Substitutions in a minibinder against Planococcaceae thiamine diphosphokinase

Target sequence: MIVVVIAGGPRSEMPDFSEWKEAAFIGVDAGTVVLLDQGIRPIAAVGDFDSVTEEEMQRIETLFPALDRAAAEKDETDTELALVKAMEFSPRQVIVTGVTGGRLDHYMSSLHAVYRMQQEFPDTEFMLVNRQNRIRFLSPGSHRVQADKKYRYISFYPFAEAVEGFSLTHFKYEVADETLPFGSTRFISNELETEGIVAFSKGSCAMIESSDRADELEQRNK

Starting binder, 65 residues: QTTVEMLEELLEEAQEAGNEENIAKARELIEETKAAPGDIKDEVKLYFEALRLKQKIVREERERQ

The predicted pose of the binder on its target:
């Protein structure tokens, strides 16, 4: 089961929802309205809905009268609560989107929440996604990575602590047994044609798959 | 649904499956949850443990099918 959490950030930063035809959806604040406009019934909604109009709130209540709803308390964000809510459905994968393109403090909070949830639930894959990017957090060990044609670049950052024993095999730029101090940007903008292996013995690693803007790609192909 | 209620449901499921490891884990978590009232951090930790046990049981049922 895949659960997709849709927060209230700019819709222009969200990917095409057709990628998630068989996913279940959780709406966060105005993200719930995005789901309604797409004709998607969410399995839950989170937030106090302060930013939705009275008309939009009436649509939510009318179309989804038995909708499972929750709101964050003082010590958590609504996006954090939505990630926890997603785990009640025992998903194999949780995707969060609608958290970029606005306030950077919301983005940072979401990034930290994804990191924390990945640590708490190692058997679930957590990803933060927008139109151009997919972010995952890797634990120590060996990880087989498949190339995705949506993303030309793949970059690696230590997160929370240094990464030790870092190796990349079958990447355009291979790496053997390096230490990545926290704050390092040394291993960004790598490329992968088919499949590669990322391995490290200690730390936590943010892996970011990214592309150029769609209009730039279209210009290059002309 | 409370953490104890979820764990009691998971215990019943583990007993029906005859899974001794999951039975033992559910009982352990039930006892810990009942013994640790009032601390919000402990309550969240135990709720996450219950969610992890649920995920394990759901995955094991799917693998049997």
């Amino acid at each position: 089961m895949i659960v997709v959490v849709i927060a209230g950030g700019p819709r222009s930063e969200m990917p095409d929802f057709s990628e998630w035809k068989e996913a279940a959806f959780i709406g966060v604040d105005a993200g719930t309205v995005v789901l309604l406009d797409q004709g998607i019934r969410p399995i839950a909604a989170v937030g106090d809905f302060d930013s939705v109009t009275e008309e939009e709130m009436q649509r939510i209540e009318t179309l989804f009268p038995a909708l499972d709803r929750a709101a964050a308390e003082k010590d958590e964000t609504d996006t954090e609560l939505a990630l926890v809510k997603a785990m009640e459905f025992s998903p194999r994968q949780v995707i969060v989107t609608g958290v970029t393109g606005g306030r950077l403090d919301h983005y940072m909070s979401s990034l930290h929440a994804v990191y924390r949830m990945q640590q708490e639930f190692p058997d679930t894959e957590f990803m933060l996604v927008n139109r151009q990017n997919r972010i995952r957090f890797l634990s120590p060990g060996s990880h087989r990575v498949q190339a995705d044609k949506k993303y030309r670049y793949i970059s690696f950052y230590p997160f929370a602590e240094a990464v030790e024993g870092f190796s990349l095999t079958h990447f355009k730029y291979e790496v053997a047994d390096e230490t990545l101090p926290f704050g390092s940007t040394r291993f960004i903008s790598n490329e992968l044609e088919t499949e590669g292996i990322v391995a490290f013995s200690k730390g936590s690693c943010a892996m970011i798959e990214s592309s150029d803007r769609a209009d730039e790609l279209e210009q290059r192909n002309k | 649904q409370t953490t104890v209620e979820m764990l009691e449901e998971l215990l019943e499921e583990a007993q029906e499956a005859g899974n001794e490891e999951n039975i033992a884990k559910a009982r352990e978590l039930i006892e810990e949850t009942k013994a640790a009232p009032g601390d919000i951090k402990d309550e969240v930790k135990l709720y996450f443990e219950a969610l992890r046990l649920k995920q394990k049981i759901v995955r094991e049922e799917r693998e049997r099918q």

The site on thiamine diphosphokinase combines nonpolar side chains (V84, M87, F121), acidic ones (E88, E120, D123) and a loop carrying S90, P91 and R92. The binder meets it with helix 3. All structures and effects on binding here are computed estimates, untested by experiment. Each trial modifies the reference, meaning the best design so far.

Trial 1. Q: How does the K54Q variant compare with the reference in predicted affinity? A: It falls far short. Binder K54, on helix 3, hydrogen-bonds to the backbone of target E88, while the variant has no reliable modelled placement. Glutamine can also donate hydrogen bonds, so lysine's reach or charge may matter.

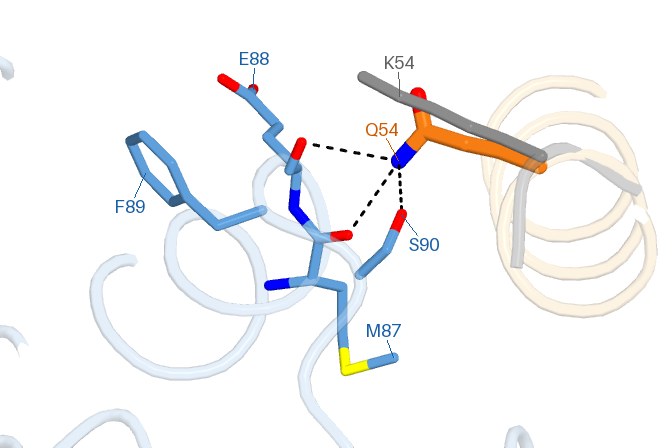
K54Q beside target E88 and S90, with the old side chain gray, the new one orange and target residues blue. In every panel, a dashed line is a polar contact in that particular model; the description keeps to bonds found in a majority of the models.

Trial 2. Q: Is F48E predicted to be favourable or unfavourable for binding? A: Strongly unfavourable. Binder F48 rests against target V84, E120 and F121; with glutamate, the binder's position becomes uncertain. Losing a nonpolar ring and putting an acid beside E120 probably both hurt.

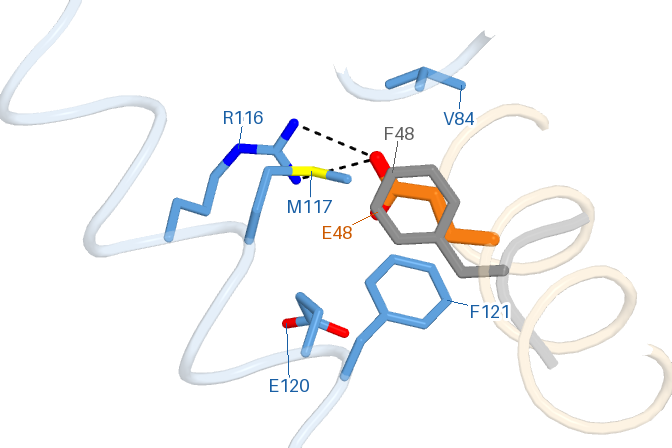
F48E among target V84, M117, E120 and F121.

Trial 3. Q: Is the variant with F48I and V58H expected to outperform the reference? A: No, it underperforms. Binder F48 covers the patch around target F121, and V58 touches target S90. No dependable complex emerges after the change. Isoleucine may cover less surface, or histidine may fit poorly, but their effects cannot be separated.

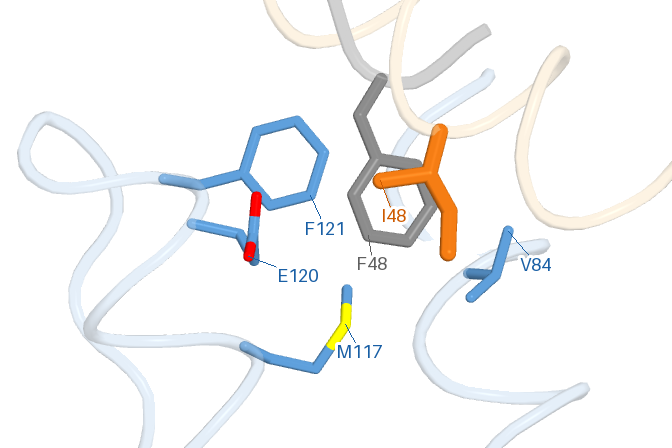
F48I near target V84, E120 and F121.

Trial 4. Q: Imagine the reference with Q55E and R59L. How would its affinity compare? A: Predicted affinity is much lower. Binder Q55 hydrogen-bonds to target T124 and the P91 backbone, while binder R59 forms a salt bridge with target D123. The variant's contacts are unresolved. Together, the substitutions remove hydrogen-bond donors and make the binder more negative, plausibly a poor match for this acidic edge.

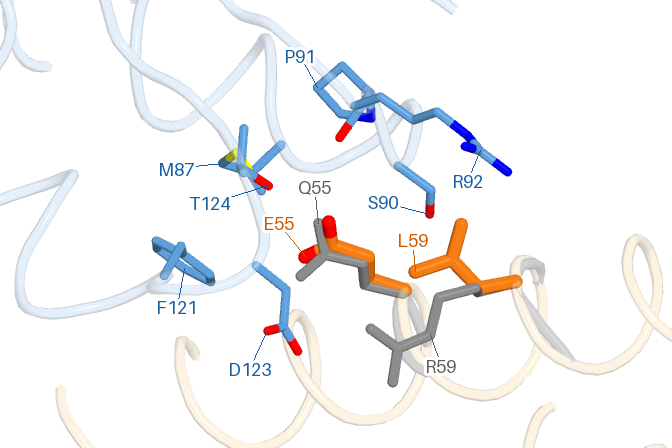
Q55E and R59L overlaid on the earlier design's pose, near target P91, D123 and T124.

Trial 5. Q: How does R52S with V58S compare with the reference in modelled affinity? A: It falls far behind. Binder R52 pairs with the charge of target E120, hydrogen-bonds to its backbone and leans on F121; binder V58 meets target S90. The variant cannot be placed with confidence. Serine seems too small for either role, though neither substitution is tested alone.

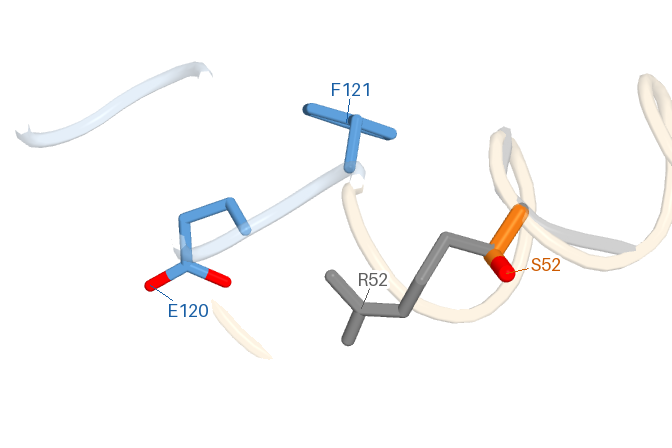
R52S overlaid on the earlier pose, beside target E120 and F121.

Trial 6. Q: Does Q55Y look favourable or unfavourable for binding? A: Highly unfavourable, by prediction. Binder Q55 links the target's P91 backbone and T124, and no convincing arrangement appears with tyrosine. Its bulky ring probably cannot reproduce the amide's hydrogen-bond geometry.

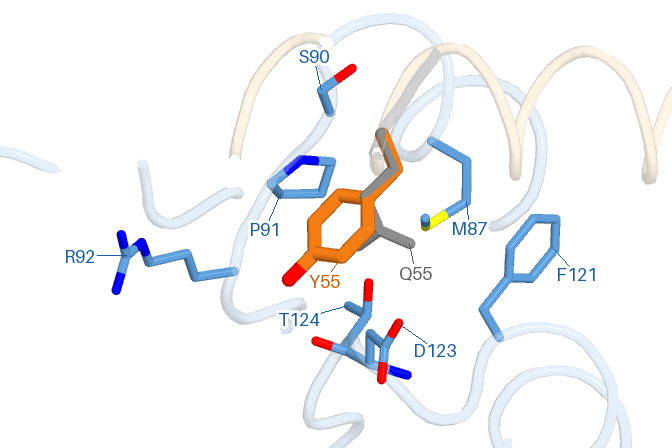
Q55Y overlaid on the earlier pose, near target M87, P91 and T124.

Trial 7. Q: Is Q55L predicted to outperform the reference? A: No, it underperforms severely. Leucine is near glutamine in size, but its side chain cannot hydrogen-bond to target P91 or T124, and placement is again uncertain. Alongside the tyrosine and glutamate variants, this suggests that position 55 needs a compact hydrogen-bond donor.

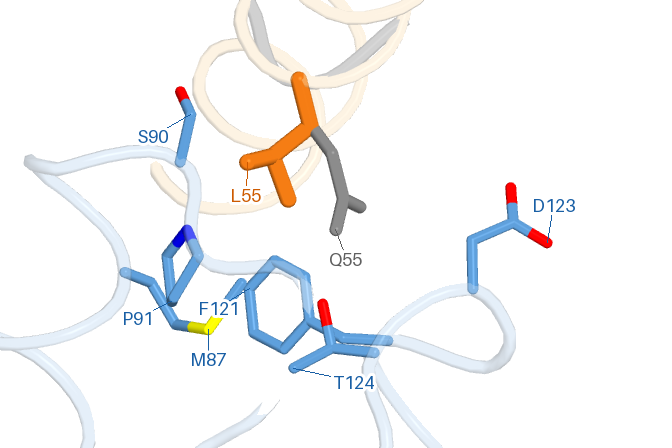
Q55L overlaid on the earlier pose, near target P91, F121 and T124.

Trial 8. Q: Imagine a binder differing from the reference only by I40K. How would its affinity compare? A: Predicted affinity is much higher, and this becomes the reference. Binder I40, on helix 3, has no persistent target contact, whereas K40 lies against target E73. Binder F48 also gains contact with target M117. A long, positive side chain near an acid may help seat the helix, although no salt bridge appears for it here.

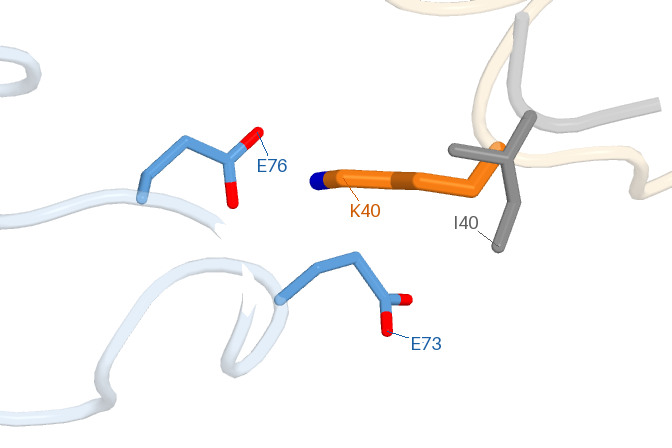
I40K near target E73 and E76.

Trial 9. Q: How does V44R compare with the reference in computed affinity? A: It comes out ahead and is carried forward with I40K. Binder V44, one turn along from K40, makes no lasting target contact. R44 reaches target E76 and E80 and forms salt bridges with them, apparently outweighing the nearby positive charge of target R116.

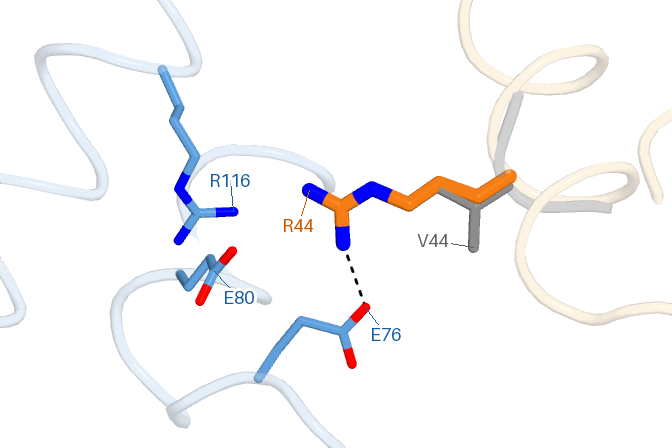
V44R among target E76, E80 and R116.

Trial 10. Q: Is R62H favourable or unfavourable for predicted binding? A: Neither; it looks neutral, and the reference stays. Binder R62, near the end of helix 3, sits close to the like-charged target R92. H62 has no regular partner, while binder R59 gains a hydrogen bond to the target's D123 backbone. Simply removing the possible repulsion seems to achieve little.

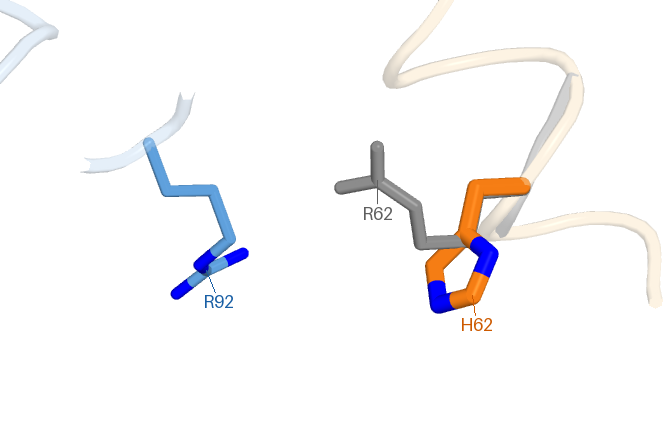
R62H beside target R92.

Trial 11. Q: Is the variant with Y47L and R62E expected to outperform the reference? A: Yes, and both substitutions are carried forward. Binder Y47 lies against target V84 and E88 and hydrogen-bonds to E88, whereas L47 only grazes V84. Binder E62 turns the like-charge encounter with target R92 into a salt bridge. That attraction is a plausible source of the gain, but neither substitution is isolated.

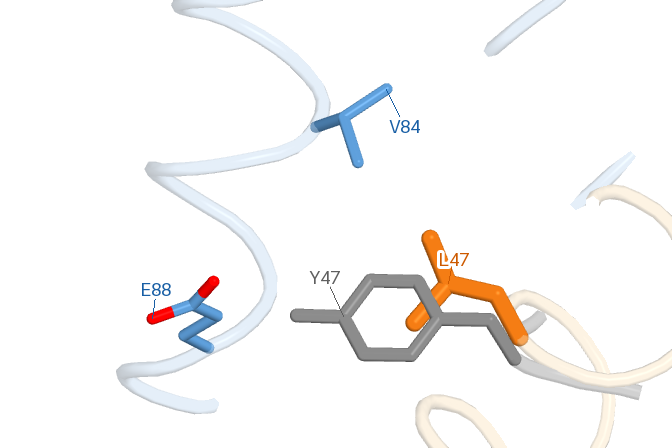
Y47L near target V84 and E88.

Trial 12. Q: Suppose the only change is E16A. How would affinity compare? A: Predicted affinity is roughly unchanged, so E16 stays. This position lies on binder helix 1, where neither glutamate nor alanine consistently touches the target.

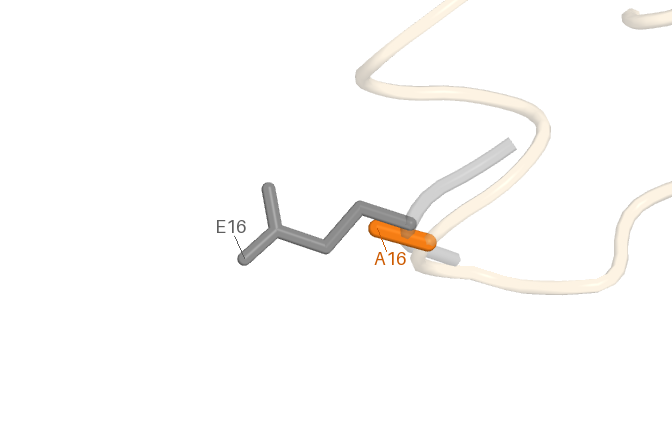
E16A, with no target residue close enough to draw.

Trial 13. Q: How does L51Y with K54H compare with the reference in predicted affinity? A: It falls far short. Binder L51 nestles among target M87, E88 and F121, and binder K54 bonds to the E88 backbone. The variant yields no trustworthy complex. Tyrosine may crowd the patch and histidine may lack reach; either or both could be responsible.

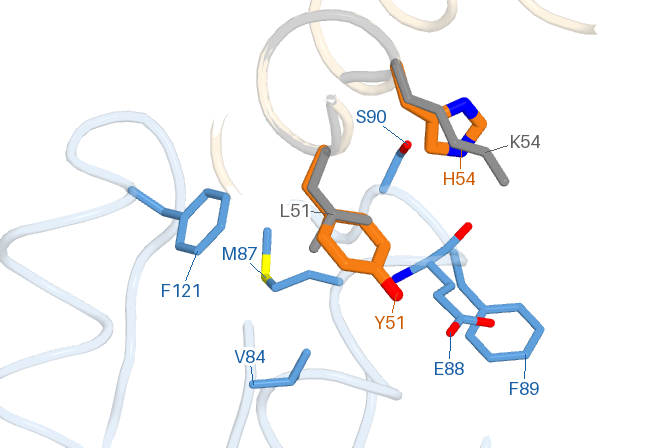
L51Y and K54H overlaid on the earlier pose, near target M87, E88 and F121.

Trial 14. Q: Is F48V with R59D favourable or unfavourable for modelled binding? A: Very unfavourable. Binder V48 keeps contact with target E120 and F121 but loses V84 and M117. Binder R59 hydrogen-bonds to the target's P91 and D123 backbones and rests against D123 and the like-charged R92; D59 keeps none of this. Elsewhere, binder K40 and R44 gain salt bridges to target E73 and E120 respectively, while binder R52 loses its bridge to E120. The new pairings apparently cannot offset the losses.

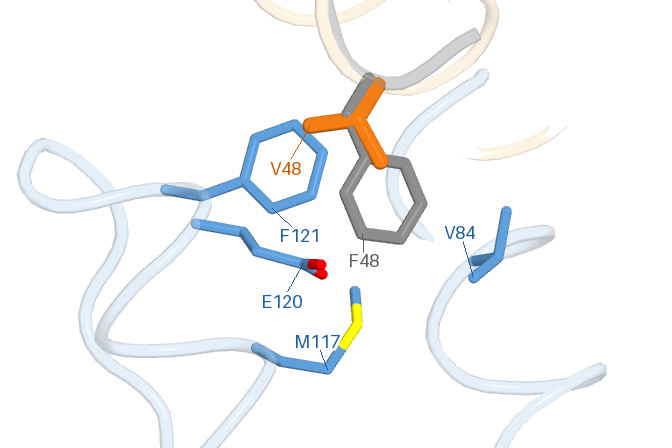
F48V among target V84, M117, E120 and F121.

Trial 15. Q: Is F48I with R52F predicted to outperform the reference? A: No, it underperforms by a wide margin. The variant loses the ring spanning target V84, M117 and F121 and the arginine paired with target E120, and its own contacts remain uncertain. Phenylalanine cannot replace that salt bridge, though F48I may share the blame.

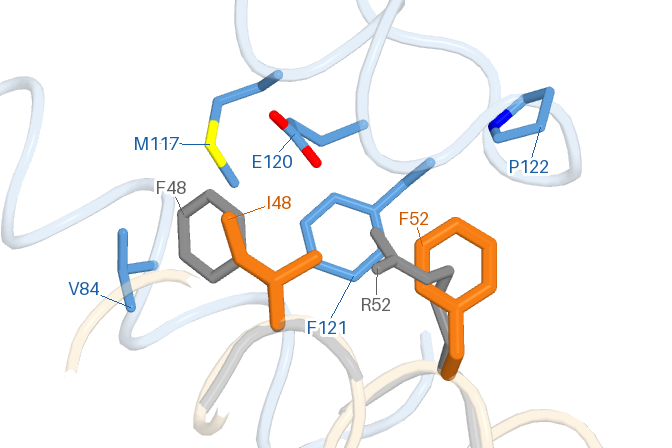
F48I and R52F overlaid on the earlier pose, near target M117, E120 and F121.

Trial 16. Q: Imagine the reference with L51R alone. How would its affinity compare? A: Expected affinity is much lower. Binder L51 fits against target M87, E88 and F121, while the arginine variant finds no clear seat. Despite the nearby acid, this spot seems to prefer a modest nonpolar side chain, consistent with the L51Y and K54H result.

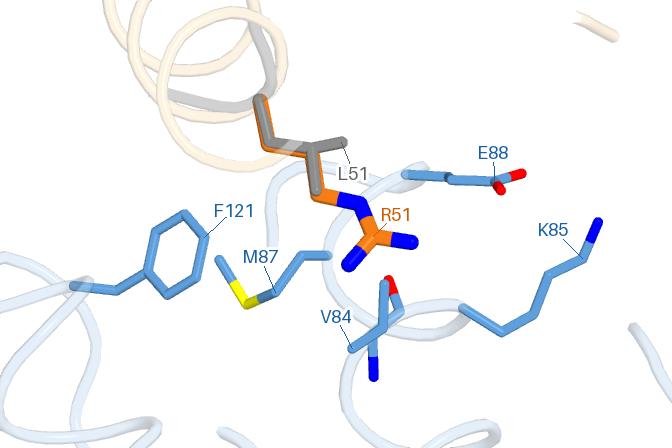
L51R overlaid on the earlier pose, near target M87, E88 and F121.

The best design overall comes from trial 11. It carries I40K, V44R, Y47L and R62E, has a confidently modelled interface, and is predicted to bind far better than the start.

Final sequence: QTTVEMLEELLEEAQEAGNEENIAKARELIEETKAAPGDKKDERKLLFEALRLKQKIVREEEERQ

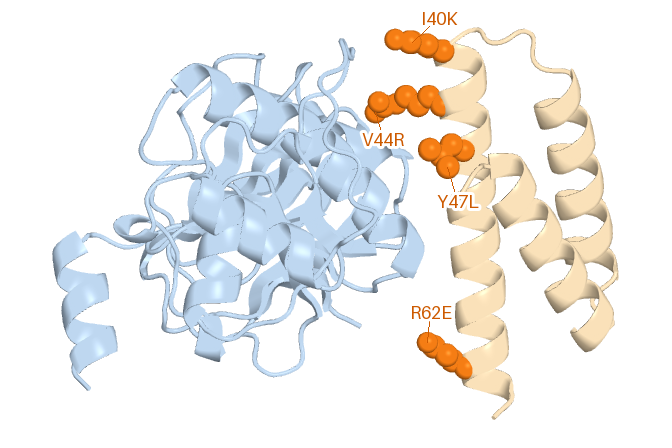
The final complex, with the target pale blue, the binder pale orange and side chains that differ from the start as orange spheres.

The predictions favour a helix with a nonpolar centre: an aromatic ring at binder position 48 against target V84, M117 and F121, and leucine at 51 against target M87 and F121. Around it, they favour hydrogen-bond donors: R52 for target E120, K54 for the target's E88 backbone, Q55 for target T124, and R59 for the target's P91 and D123 backbones. Binder V58 adds contact with target S90.

Toward the ends of the interface, they favour complementary charges: lysine at 40 near target E73, although that contact does not persist in the final model, arginine at 44 for target E76 and E80, and probably glutamate at 62 for target R92. Support for binder L47, R52, V58, R59 and E62 comes from paired substitutions and is less certain. The predictions argue against shrinking or acidifying position 48, putting bulk or charge at 51, shortening K54, or trading the amide at 55 for a nonpolar or aromatic side chain.